Mutating an antibody Fv against a stress-response A/B barrel protein

The binder covers a largely helical surface of a stress-response A/B barrel domain-containing protein. One stretch presents glutamates and arginines around small alanines, and a neighbouring stretch offers prolines, a leucine, a tyrosine and another glutamate.

Target sequence: MIFHQLRFKFRDETTEEQKEAVLARLRRTAAVESVSFATVGRRIGDSADDGLTHGYYVAIADLAALERYMYDPVHLEGDPYIVPHFDTLVIGPDVTDDPDPDLAAKIMEVNQRKLEDYPEWAELMATVPEVRIAL

Starting heavy and light variable domains: VH: QVQLVQSGAEVKKPGASVKVSCKASGYTSKTVEMNWVRQAPRQGLEWMGMIVLGFDVARYAQKFKDRVTMTRDTSTSTVYMELSSLRSEDTAVYYCARIDEESGFFYLAYWGQGTLVTVSS VL: DIVMTQTPLSLSVTPGQPASISCRSSESLSSEGNPDELYWYLHKPGQPPQLLIYLASRQYSGVPDRFSGSGSGTDFTLKISRVEAEDVGVYYCMQDKGHRTTFGGGTKVEIK

Folding the sequences together gives this model.
Amino acid sequence: MIFHQLRFKFRDETTEEQKEAVLARLRRTAAVESVSFATVGRRIGDSADDGLTHGYYVAIADLAALERYMYDPVHLEGDPYIVPHFDTLVIGPDVTDDPDPDLAAKIMEVNQRKLEDYPEWAELMATVPEVRIAL
Amino acid sequence: QVQLVQSGAEVKKPGASVKVSCKASGYTSKTVEMNWVRQAPRQGLEWMGMIVLGFDVARYAQKFKDRVTMTRDTSTSTVYMELSSLRSEDTAVYYCARIDEESGFFYLAYWGQGTLVTVSS
Amino acid sequence: DIVMTQTPLSLSVTPGQPASISCRSSESLSSEGNPDELYWYLHKPGQPPQLLIYLASRQYSGVPDRFSGSGSGTDFTLKISRVEAEDVGVYYCMQDKGHRTTFGGGTKVEIK
């Protein structure tokens, strides 16, 4: 099992209806066949510590399912309508109970292949004012 | 203001293919989608599929998936819908349509003028 | 696919009188945390379809106040409080729950 997580804050100019639309699209992405279970929504409690107000959490059975998740047309379809509304995006840390010592390198290889196949993804991510990769 | 301008009417024989174009103007994002919807005579509206312009990835309604191909030309801001193995029941007006990207919900706010395709012996 | 069933198939309305159109889905359009993704369109002769109502009950920009939507789950209604000559056409509901968009069969509205 691989747990993949995003934490984020909306831009100040994003309207409440636009937030509804982003959350609805994130829930569509989280509902693709390759995801075992998910939750998407507001942070419980106070965000005064880091300002991050929302989370996206998906459980993915294995590396093969992760690759299907990353290439799913529903996921790719949603991202252009989701990503422009992020002010701050924290990616990870991802966690696993898979004992494979090479899993991180294999995931990185899949990520690199996705970026080669979809170079417009890098352009889209560059629109986010702050992106952090949590290790 | 968003405008979608489609290619002109076409007459085809059964078994042929048709390729309808849709040129977009008045918008700034190359990563949005384009949908195709048709209406046959005396029938309702029918969603055929969509293409994500930024990623060149398409998703088709099950009914059409074996006969439809959607493609893009980013240099001309044009999307194409090609329907093969035409039958008389494919006679319809074909529309391109897009969501309102300011909202982000999945409703079709901007429509082309429609392209009549007539399939006759 | 979610089947959308509209009733009636046609309406003949005296100008200034109300009209009501029903749309029923084969499965619930409700999901926790999301609004019901049901939409109403008017297709006038010689024009492309135009959006009237989004998310079951929200009026799209520039749409006259006489158009209203209501309902949730499987049952939705479009109401026209006073039908005008410019309202003639075929009305469609559309759902976009999940990954496949489907339209209702349409309701033709005519003036008596």
């Amino acid at each position: 099992m691989i747990f993949h997580q995003l934490r984020f804050k909306f831009r100040d100019e994003t309207t409440e209806e636009q937030k509804e639309a982003v959350l609805a699209r994130l829930r569509r992405t989280a509902a693709v066949e390759s995801v075992s279970f998910a939750t998407v929504g507001r942070r419980i409690g106070d965000s005064a510590d880091d300002g991050l107000t929302h989370g996206y959490y998906v459980a993915i059975a294995d590396l093969a399912a992760l690759e299907r998740y990353m290439y799913d047309p529903v996921h790719l379809e949603g991202d252009p309508y989701i990503v422009p509304h992020f002010d701050t995006l924290v990616i990870g840390p991802d966690v696993t109970d898979d004992p494979d010592p090479d899993l991180a390198a294999k995931i990185m290889e899949v990520n690199q292949r996705k970026l080669e196949d979809y170079p417009e993804w890098a352009e889209l991510m560059a629109t986010v004012p702050e992106v952090r990769i949590a290790l | 203001q968003v405008q979608l301008v489609q290619s002109g009417a076409e007459v085809k024989k059964p078994g042929a293919s048709v390729k309808v174009s849709c040129k977009a103007s008045g918008y700034t994002s190359k990563t949005v989608e384009m949908n195709w919807v048709r209406q046959a005579p005396r029938q309702g509206l029918e969603w055929m599929g969509m293409i994500v312009l930024g990623f060149d990835v398409a998703r088709y309604a099950q009914k059409f998936k074996d006969r439809v191909t959607m493609t893009r030309d980013t240099s001309t801001s044009t999307v194409y819908m090609e329907l093969s193995s035409l039958r008389s029941e494919d006679t319809a007006v074909y529309y391109c349509a897009r969501i309102d990207e300011e909202s982000g919900f999945f409703y079709l706010a901007y429509w082309g003028q429609g392209t009549l395709v007539t399939v006759s012996s | 696919d979610i089947v959308m069933t509209q009733t009636p198939l046609s309406l003949s309305v005296t100008p200034g009188q109300p009209a009501s159109i029903s749309c029923r889905s084969s499965e619930s359009l409700s999901s926790e945390g999301n609004p019901d993704e049901l939409y109403w369109y008017l297709h006038k002769p010689g024009q492309p379809p135009q959006l009237l109502i989004y998310l079951a009950s929200r009026q799209y920009s520039g749409v006259p106040d006489r158009f209203s939507g209501s309902g949730s789950g499987t049952d939705f209604t479009l109401k026209i409080s006073r039908v005008e000559a410019e309202d003639v056409g075929v009305y469609y509901c559309m759902q976009d729950k999940g990954h496949r968009t489907t339209f209702g069969g349409g309701t033709k509205v005519e003036i008596k």

Nothing here is measured in a lab: the structures are computed, and every effect is judged from the predicted interface. Numbering runs sequentially along each chain and follows no antibody scheme. Binder residues are marked heavy or light. Each step makes one mutation in the reference, the best design so far, and only an improvement is carried forward.

Step 1 is heavy Gly104→Leu in CDR-H3, where the glycine backbone hydrogen bonds to target Arg25. The mutation is predicted to be harmful. Leucine rests against target Ala21, Tyr81 and His85, but the backbone bond disappears. Making room for a side chain probably shifts the loop from its preferred position.

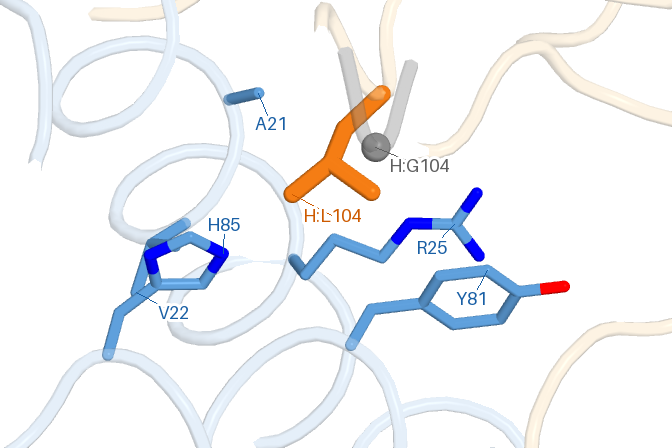
Heavy Gly104→Leu, with the old residue in gray, the new one in orange, and target Ala21, Arg25, Tyr81 and His85 in blue. Each close-up shows one of several predicted models, with close polar atoms joined by dashes; the description keeps to bonds found in a majority of the models.

Step 2, heavy Phe106→Gln, replaces a CDR-H3 ring that lies against target Arg25 and Arg28. This is predicted to be harmless, and the reference stays. Glutamine keeps the Arg25 contact without reaching Arg28, and heavy Glu33 loses a hydrogen bond to target Tyr81. The ring itself appears to contribute little.

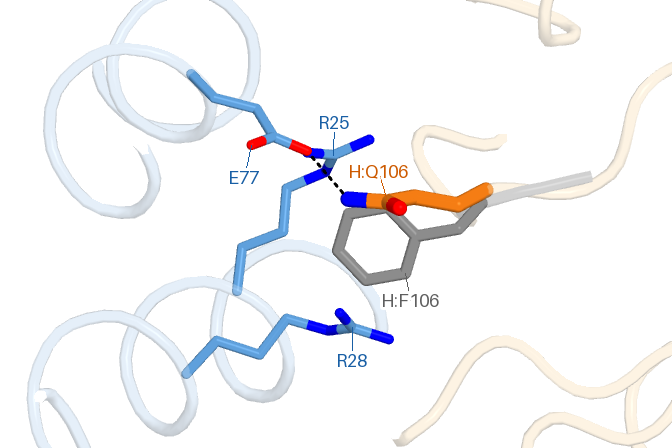
Heavy Phe106→Gln beside target Arg25, Arg28 and Glu77.

Step 3 tries light Asn34→Trp in CDR-L1. The asparagine touches target Ala24 and hydrogen bonds to target Arg27. The result is a poorer predicted binder. Tryptophan leans on Arg27, but the hydrogen bonds to that arginine from this position and light Gly33 are gone, as is the salt bridge from light Glu37 to target Arg28. The bulky indole likely disturbs its polar neighbours.

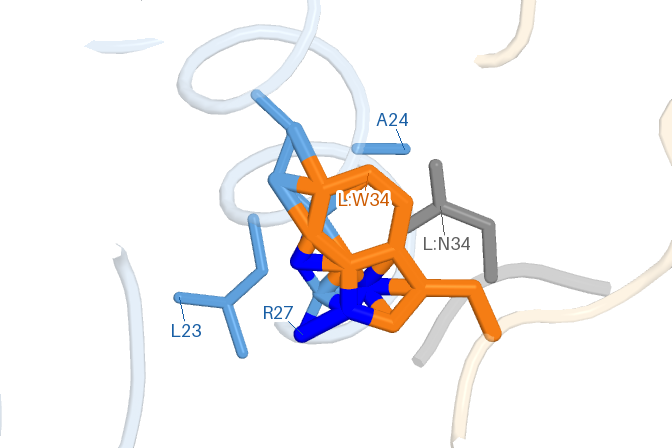
Light Asn34→Trp with target Leu23, Ala24 and Arg27.

Step 4 is light Gly98→Glu in CDR-L3, at a glycine that only grazes target Arg28. Predicted binding is essentially unchanged. Glutamate also stays at the fringe of Arg28 and forms no salt bridge. Light His99 gains hydrogen bonds to target Arg28 and Glu77, while heavy Glu33 loses its backbone bond to target Tyr81, so the changes may cancel.

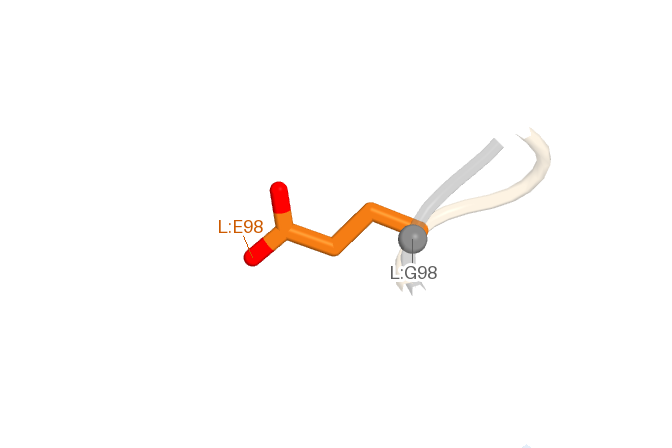
Light Gly98→Glu, with no target residue near enough to be shown.

Step 5, light Asp96→Ser, alters a CDR-L3 residue that holds target Arg28 through a salt bridge and a backbone hydrogen bond. The mutation is predicted to be helpful, and this design becomes the reference. Serine makes no lasting target contact, and light Glu37 also loses its bridge to Arg28, while heavy Val32 replaces heavy Thr31 against target Pro80. These contacts do not explain the gain. One possibility is that stripping water from the aspartate costs more than its salt bridge returns.

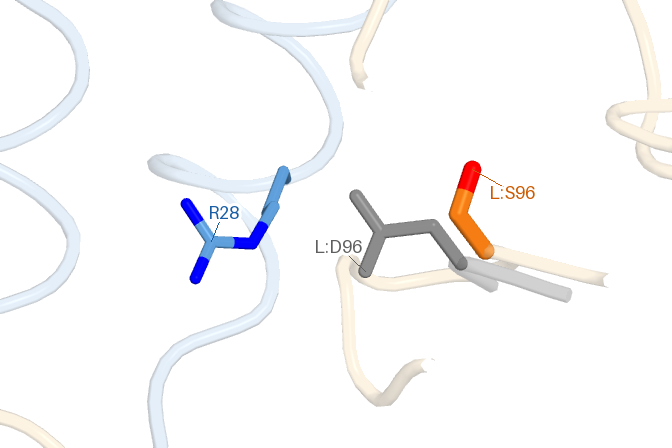
Light Asp96→Ser and target Arg28.

Step 6 puts light Asn34→Asp into the new reference, where the asparagine still touches target Ala24 and hydrogen bonds to target Arg27. The swap is predicted to be harmless but brings no advance. Aspartate contacts both residues and forms a salt bridge with Arg27. An ion pair here seems worth about as much as the neutral hydrogen bond.

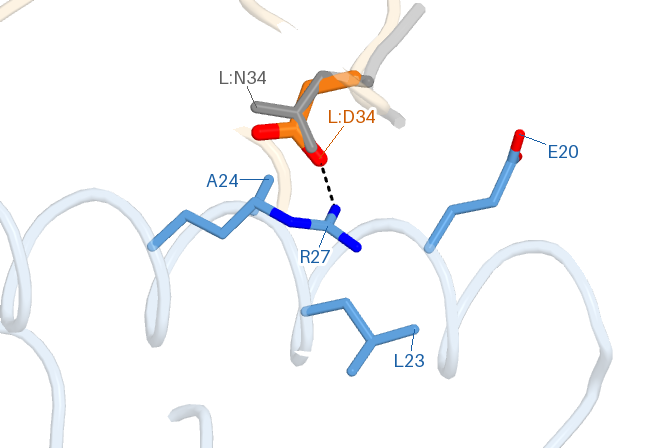
Light Asn34→Asp near target Glu20, Leu23, Ala24 and Arg27.

Step 7 repeats heavy Gly104→Leu, now with light Ser96 present. The glycine's contact is still its backbone bond to target Arg25. This variant is a poorer predicted binder. Leucine now touches target Gln18 and His85, and the backbone bond survives, so losing that bond cannot be the whole explanation for step 1. The site may simply need glycine's small size or backbone freedom.

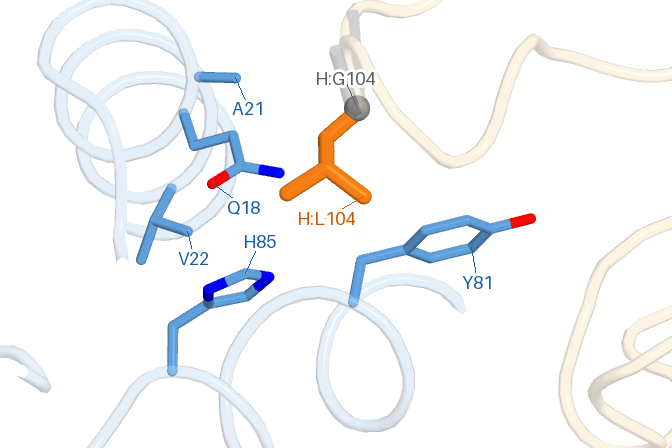
Heavy Gly104→Leu among target Gln18, Ala21, Tyr81 and His85.

Step 8 is light Arg58→His in CDR-L2, where arginine forms salt bridges with target Glu17 and Glu20. The computed effect is neutral. The shorter, mostly uncharged histidine has no persistent contact with the target. Those bridges probably add little, as is common for charges that water can solvate equally well.

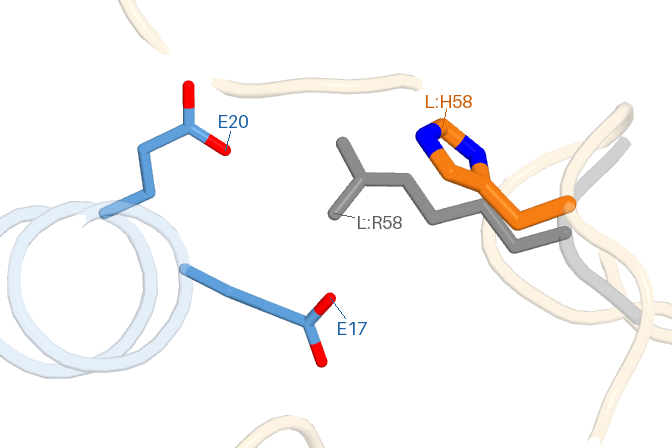
Light Arg58→His with target Glu17 and Glu20.

Step 9, heavy Val52→Asp, changes a CDR-H2 valine that sits against target Glu77. It is predicted to be harmful. Aspartate still touches Glu77, which puts a negative charge beside another where there was a nonpolar surface. Repulsion and the cost of burying the charge are likely reasons. Farther away, light Gly33 loses its backbone bond to target Arg27.

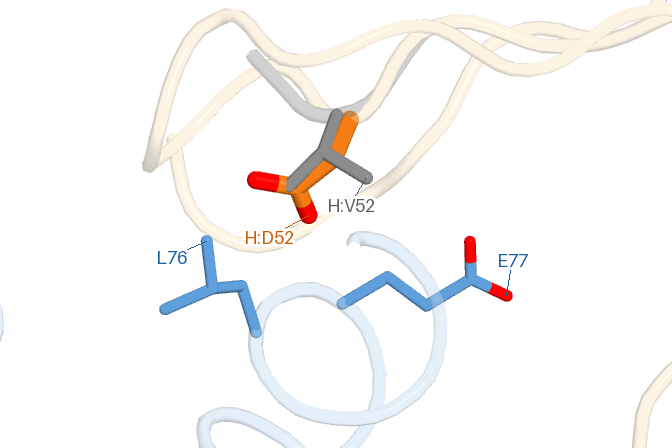
Heavy Val52→Asp next to target Leu76 and Glu77.

Step 10 is light Asn34→Gly, removing the side chain that meets target Ala24 and Arg27. The design is about as good a predicted binder as the reference. Glycine hardly reaches Arg27, and the backbone bond to that arginine passes from light Gly33 to light Glu32. Since the asparagine is dispensable, the trouble with tryptophan is more plausibly its bulk.

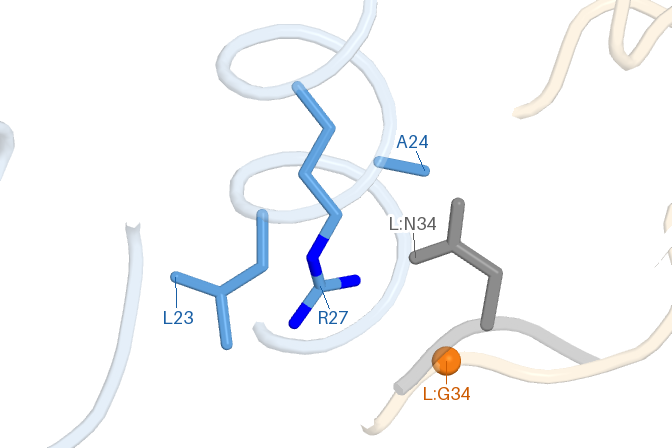
Light Asn34→Gly alongside target Leu23, Ala24 and Arg27.

Step 11 tries heavy Gly104→Asp, at the glycine whose backbone bonds to target Arg25. This is a far poorer predicted binder. Aspartate keeps that bond, touches target Tyr81 and hydrogen bonds to target His85, while light Gly98 and His99 lose contacts with target Arg28. Forcing a charged group into a tight space probably outweighs the new interactions.

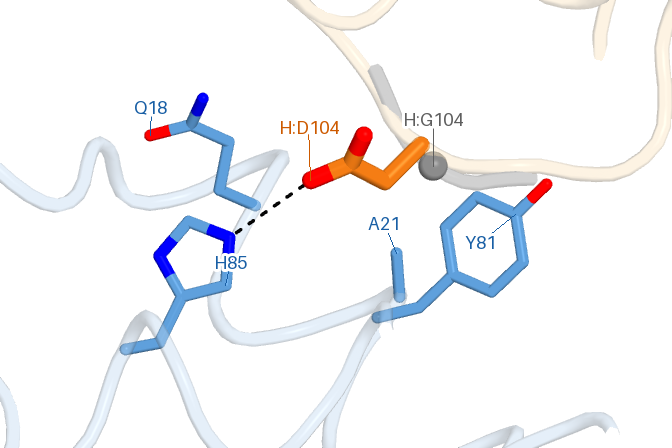
Heavy Gly104→Asp with target Gln18, Ala21, Tyr81 and His85.

Step 12 is heavy Val57→Phe in CDR-H2, where valine rests on target Pro73. The mutation is predicted to be harmful. Phenylalanine touches the same proline and finds no new partner. Elsewhere, heavy Phe106 settles against target Arg25 and Arg28, and light His99 stops packing against Arg28. The larger ring may nudge the binder into a less favorable fit.

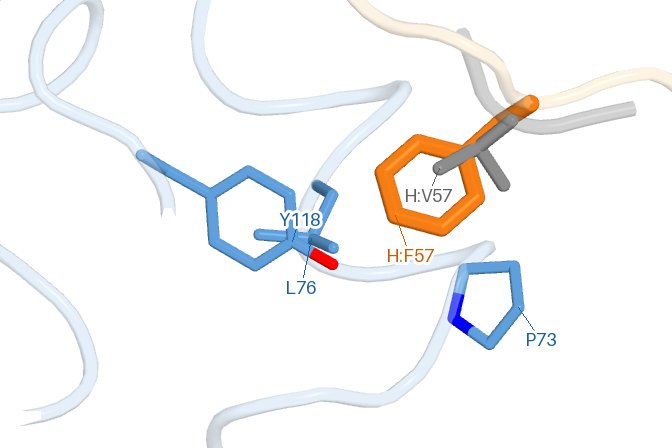
Heavy Val57→Phe near target Pro73, Leu76 and Tyr118.

Step 13, heavy Phe106→Tyr, adds a hydroxyl to a ring that in this reference only brushes target Arg25 and Glu77. The outcome is a poorer predicted binder. Tyrosine presses against Glu77 and hydrogen bonds to it, but heavy Val32 leaves target Pro80 and light His99 loses its packing with target Arg28. Given that glutamine is tolerated in the starting design, the longer rigid side chain is a likelier problem than polarity.

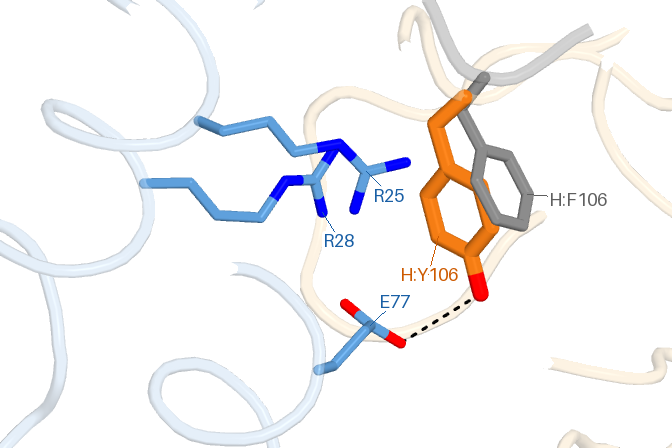
Heavy Phe106→Tyr with target Arg25, Arg28 and Glu77.

Step 14 is heavy Val52→Met, at the valine lying against target Glu77. This is a better predicted binder and becomes the reference, with light Ser96 retained. Methionine has the same partner, while heavy Val32 loses its contact with target Pro80 and heavy Phe55 its contact with target Tyr118. No new contact accounts for the gain. A flexible, uncharged chain may fit the glutamate's carbon stem more closely, without the repulsion expected for aspartate.

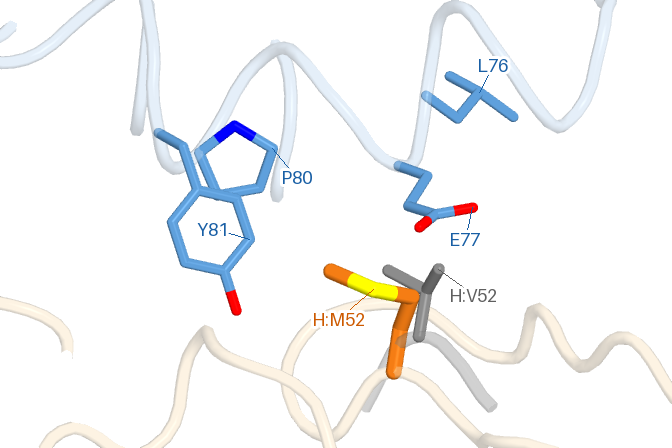
Heavy Val52→Met among target Leu76, Glu77, Pro80 and Tyr81.

Step 15 makes heavy Gly104→Arg in this reference, where the backbone bond to target Arg25 persists. It is predicted to be very harmful. Arginine lies on target Tyr81 and hydrogen bonds to the backbone of target Pro80, giving up the Arg25 bond. Heavy Glu33 gains a salt bridge to target Arg25 but ends up near the like charge of target Glu77. With nonpolar, acidic and basic replacements all disfavored, the position likely has little room for a side chain, least of all a charged one.

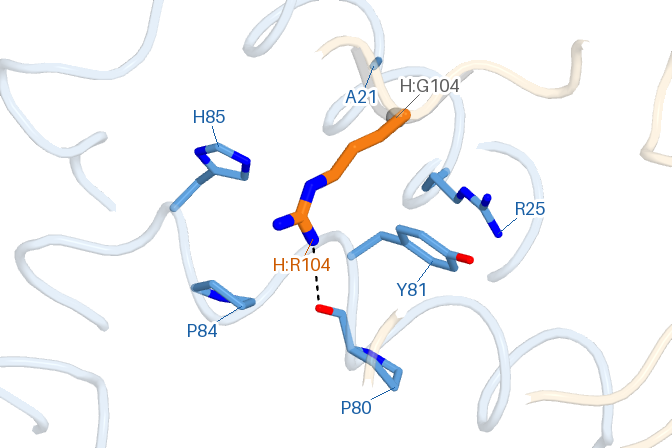
Heavy Gly104→Arg beside target Arg25, Pro80, Tyr81 and His85.

Step 16, heavy Phe105→Trp, enlarges the CDR-H3 ring covering target Glu20 and Ala21. The variant is a poorer predicted binder. Tryptophan keeps both contacts and adds target Ala24, but hydrogen bonds are lost between heavy Glu33 and target Tyr81 and between light His99 and target Arg28. The extra coverage seems to come at the expense of polar contacts elsewhere.

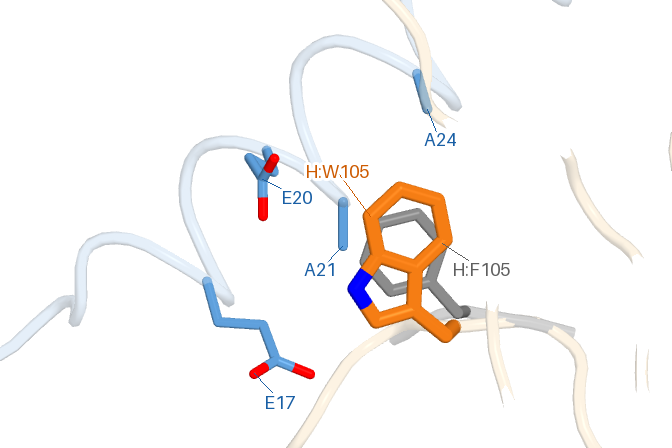
Heavy Phe105→Trp with target Glu17, Glu20, Ala21 and Ala24.

Step 17 is heavy Thr31→Leu in CDR-H1, where threonine makes only glancing contact with target Pro80. The mutation is predicted to be harmful. Leucine does settle on the proline, but light His99 moves from target Arg25 and Arg28 to target Val74. A local gain in packing may be tilting the binder away from those arginines.

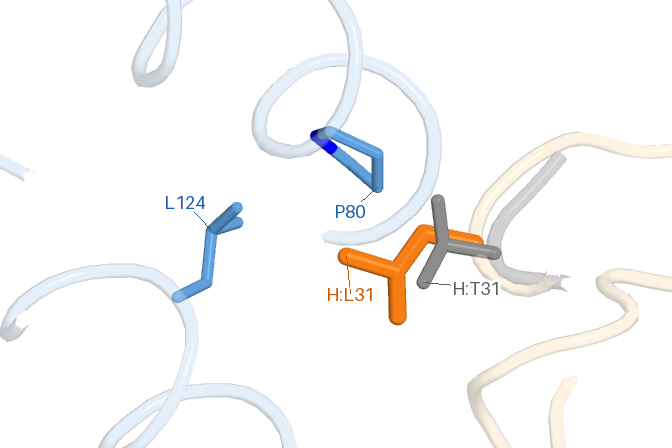
Heavy Thr31→Leu near target Pro80 and Leu124.

The best design overall is light Asp96→Ser + heavy Val52→Met. It is a better predicted binder than the start, and its interface is modelled with confidence.

Final sequence: VH: QVQLVQSGAEVKKPGASVKVSCKASGYTSKTVEMNWVRQAPRQGLEWMGMIMLGFDVARYAQKFKDRVTMTRDTSTSTVYMELSSLRSEDTAVYYCARIDEESGFFYLAYWGQGTLVTVSS VL: DIVMTQTPLSLSVTPGQPASISCRSSESLSSEGNPDELYWYLHKPGQPPQLLIYLASRQYSGVPDRFSGSGSGTDFTLKISRVEAEDVGVYYCMQSKGHRTTFGGGTKVEIK

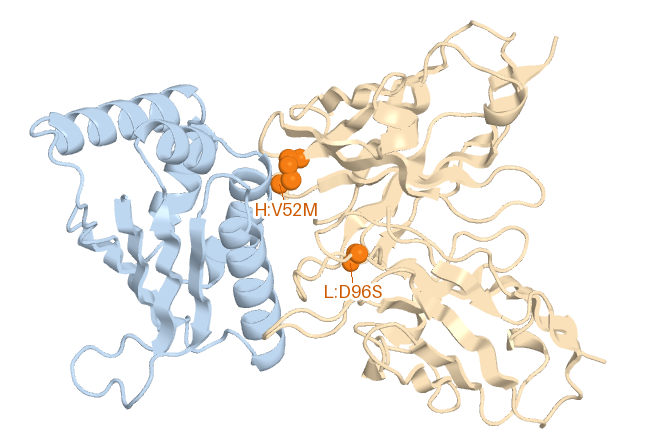
The whole complex, with the target in pale blue, the binder in pale orange, and light Ser96 and heavy Met52 as orange spheres.

The predictions favor a binder that lays CDR-H3 close against the target, with glycine at heavy 104 bonding to target Arg25 and phenylalanine, in preference to tryptophan, at heavy 105 over target Glu20 and Ala21. Against target Glu77 they favor an uncharged side chain at heavy 52, with methionine the best of those tried, and against target Pro73 a compact valine at heavy 57. At light 96, neutral serine is preferred to aspartate.

Several untested positions also carry the modelled interface. Heavy Phe55 supplies an aromatic ring to target Leu76, Pro80 and Trp121, heavy Met50 and Arg59 meet target Glu77, and heavy Glu33 and Ile99 engage target Tyr81. Light His99 contacts target Arg25, Arg28 and Glu77, and its hold on Arg28 loosens in many poorer variants, although no step isolates that effect.

The predictions tolerate small residues at light 34, histidine at light 58 and, in the starting design, glutamate at light 98 and glutamine at heavy 106. They disfavor every side chain tried at heavy 104, an acid at heavy 52, and extra bulk at light 34 or heavy 31, 57, 105 and 106. Charged as this surface is, they appear to reward an undisturbed fit more than additional salt bridges.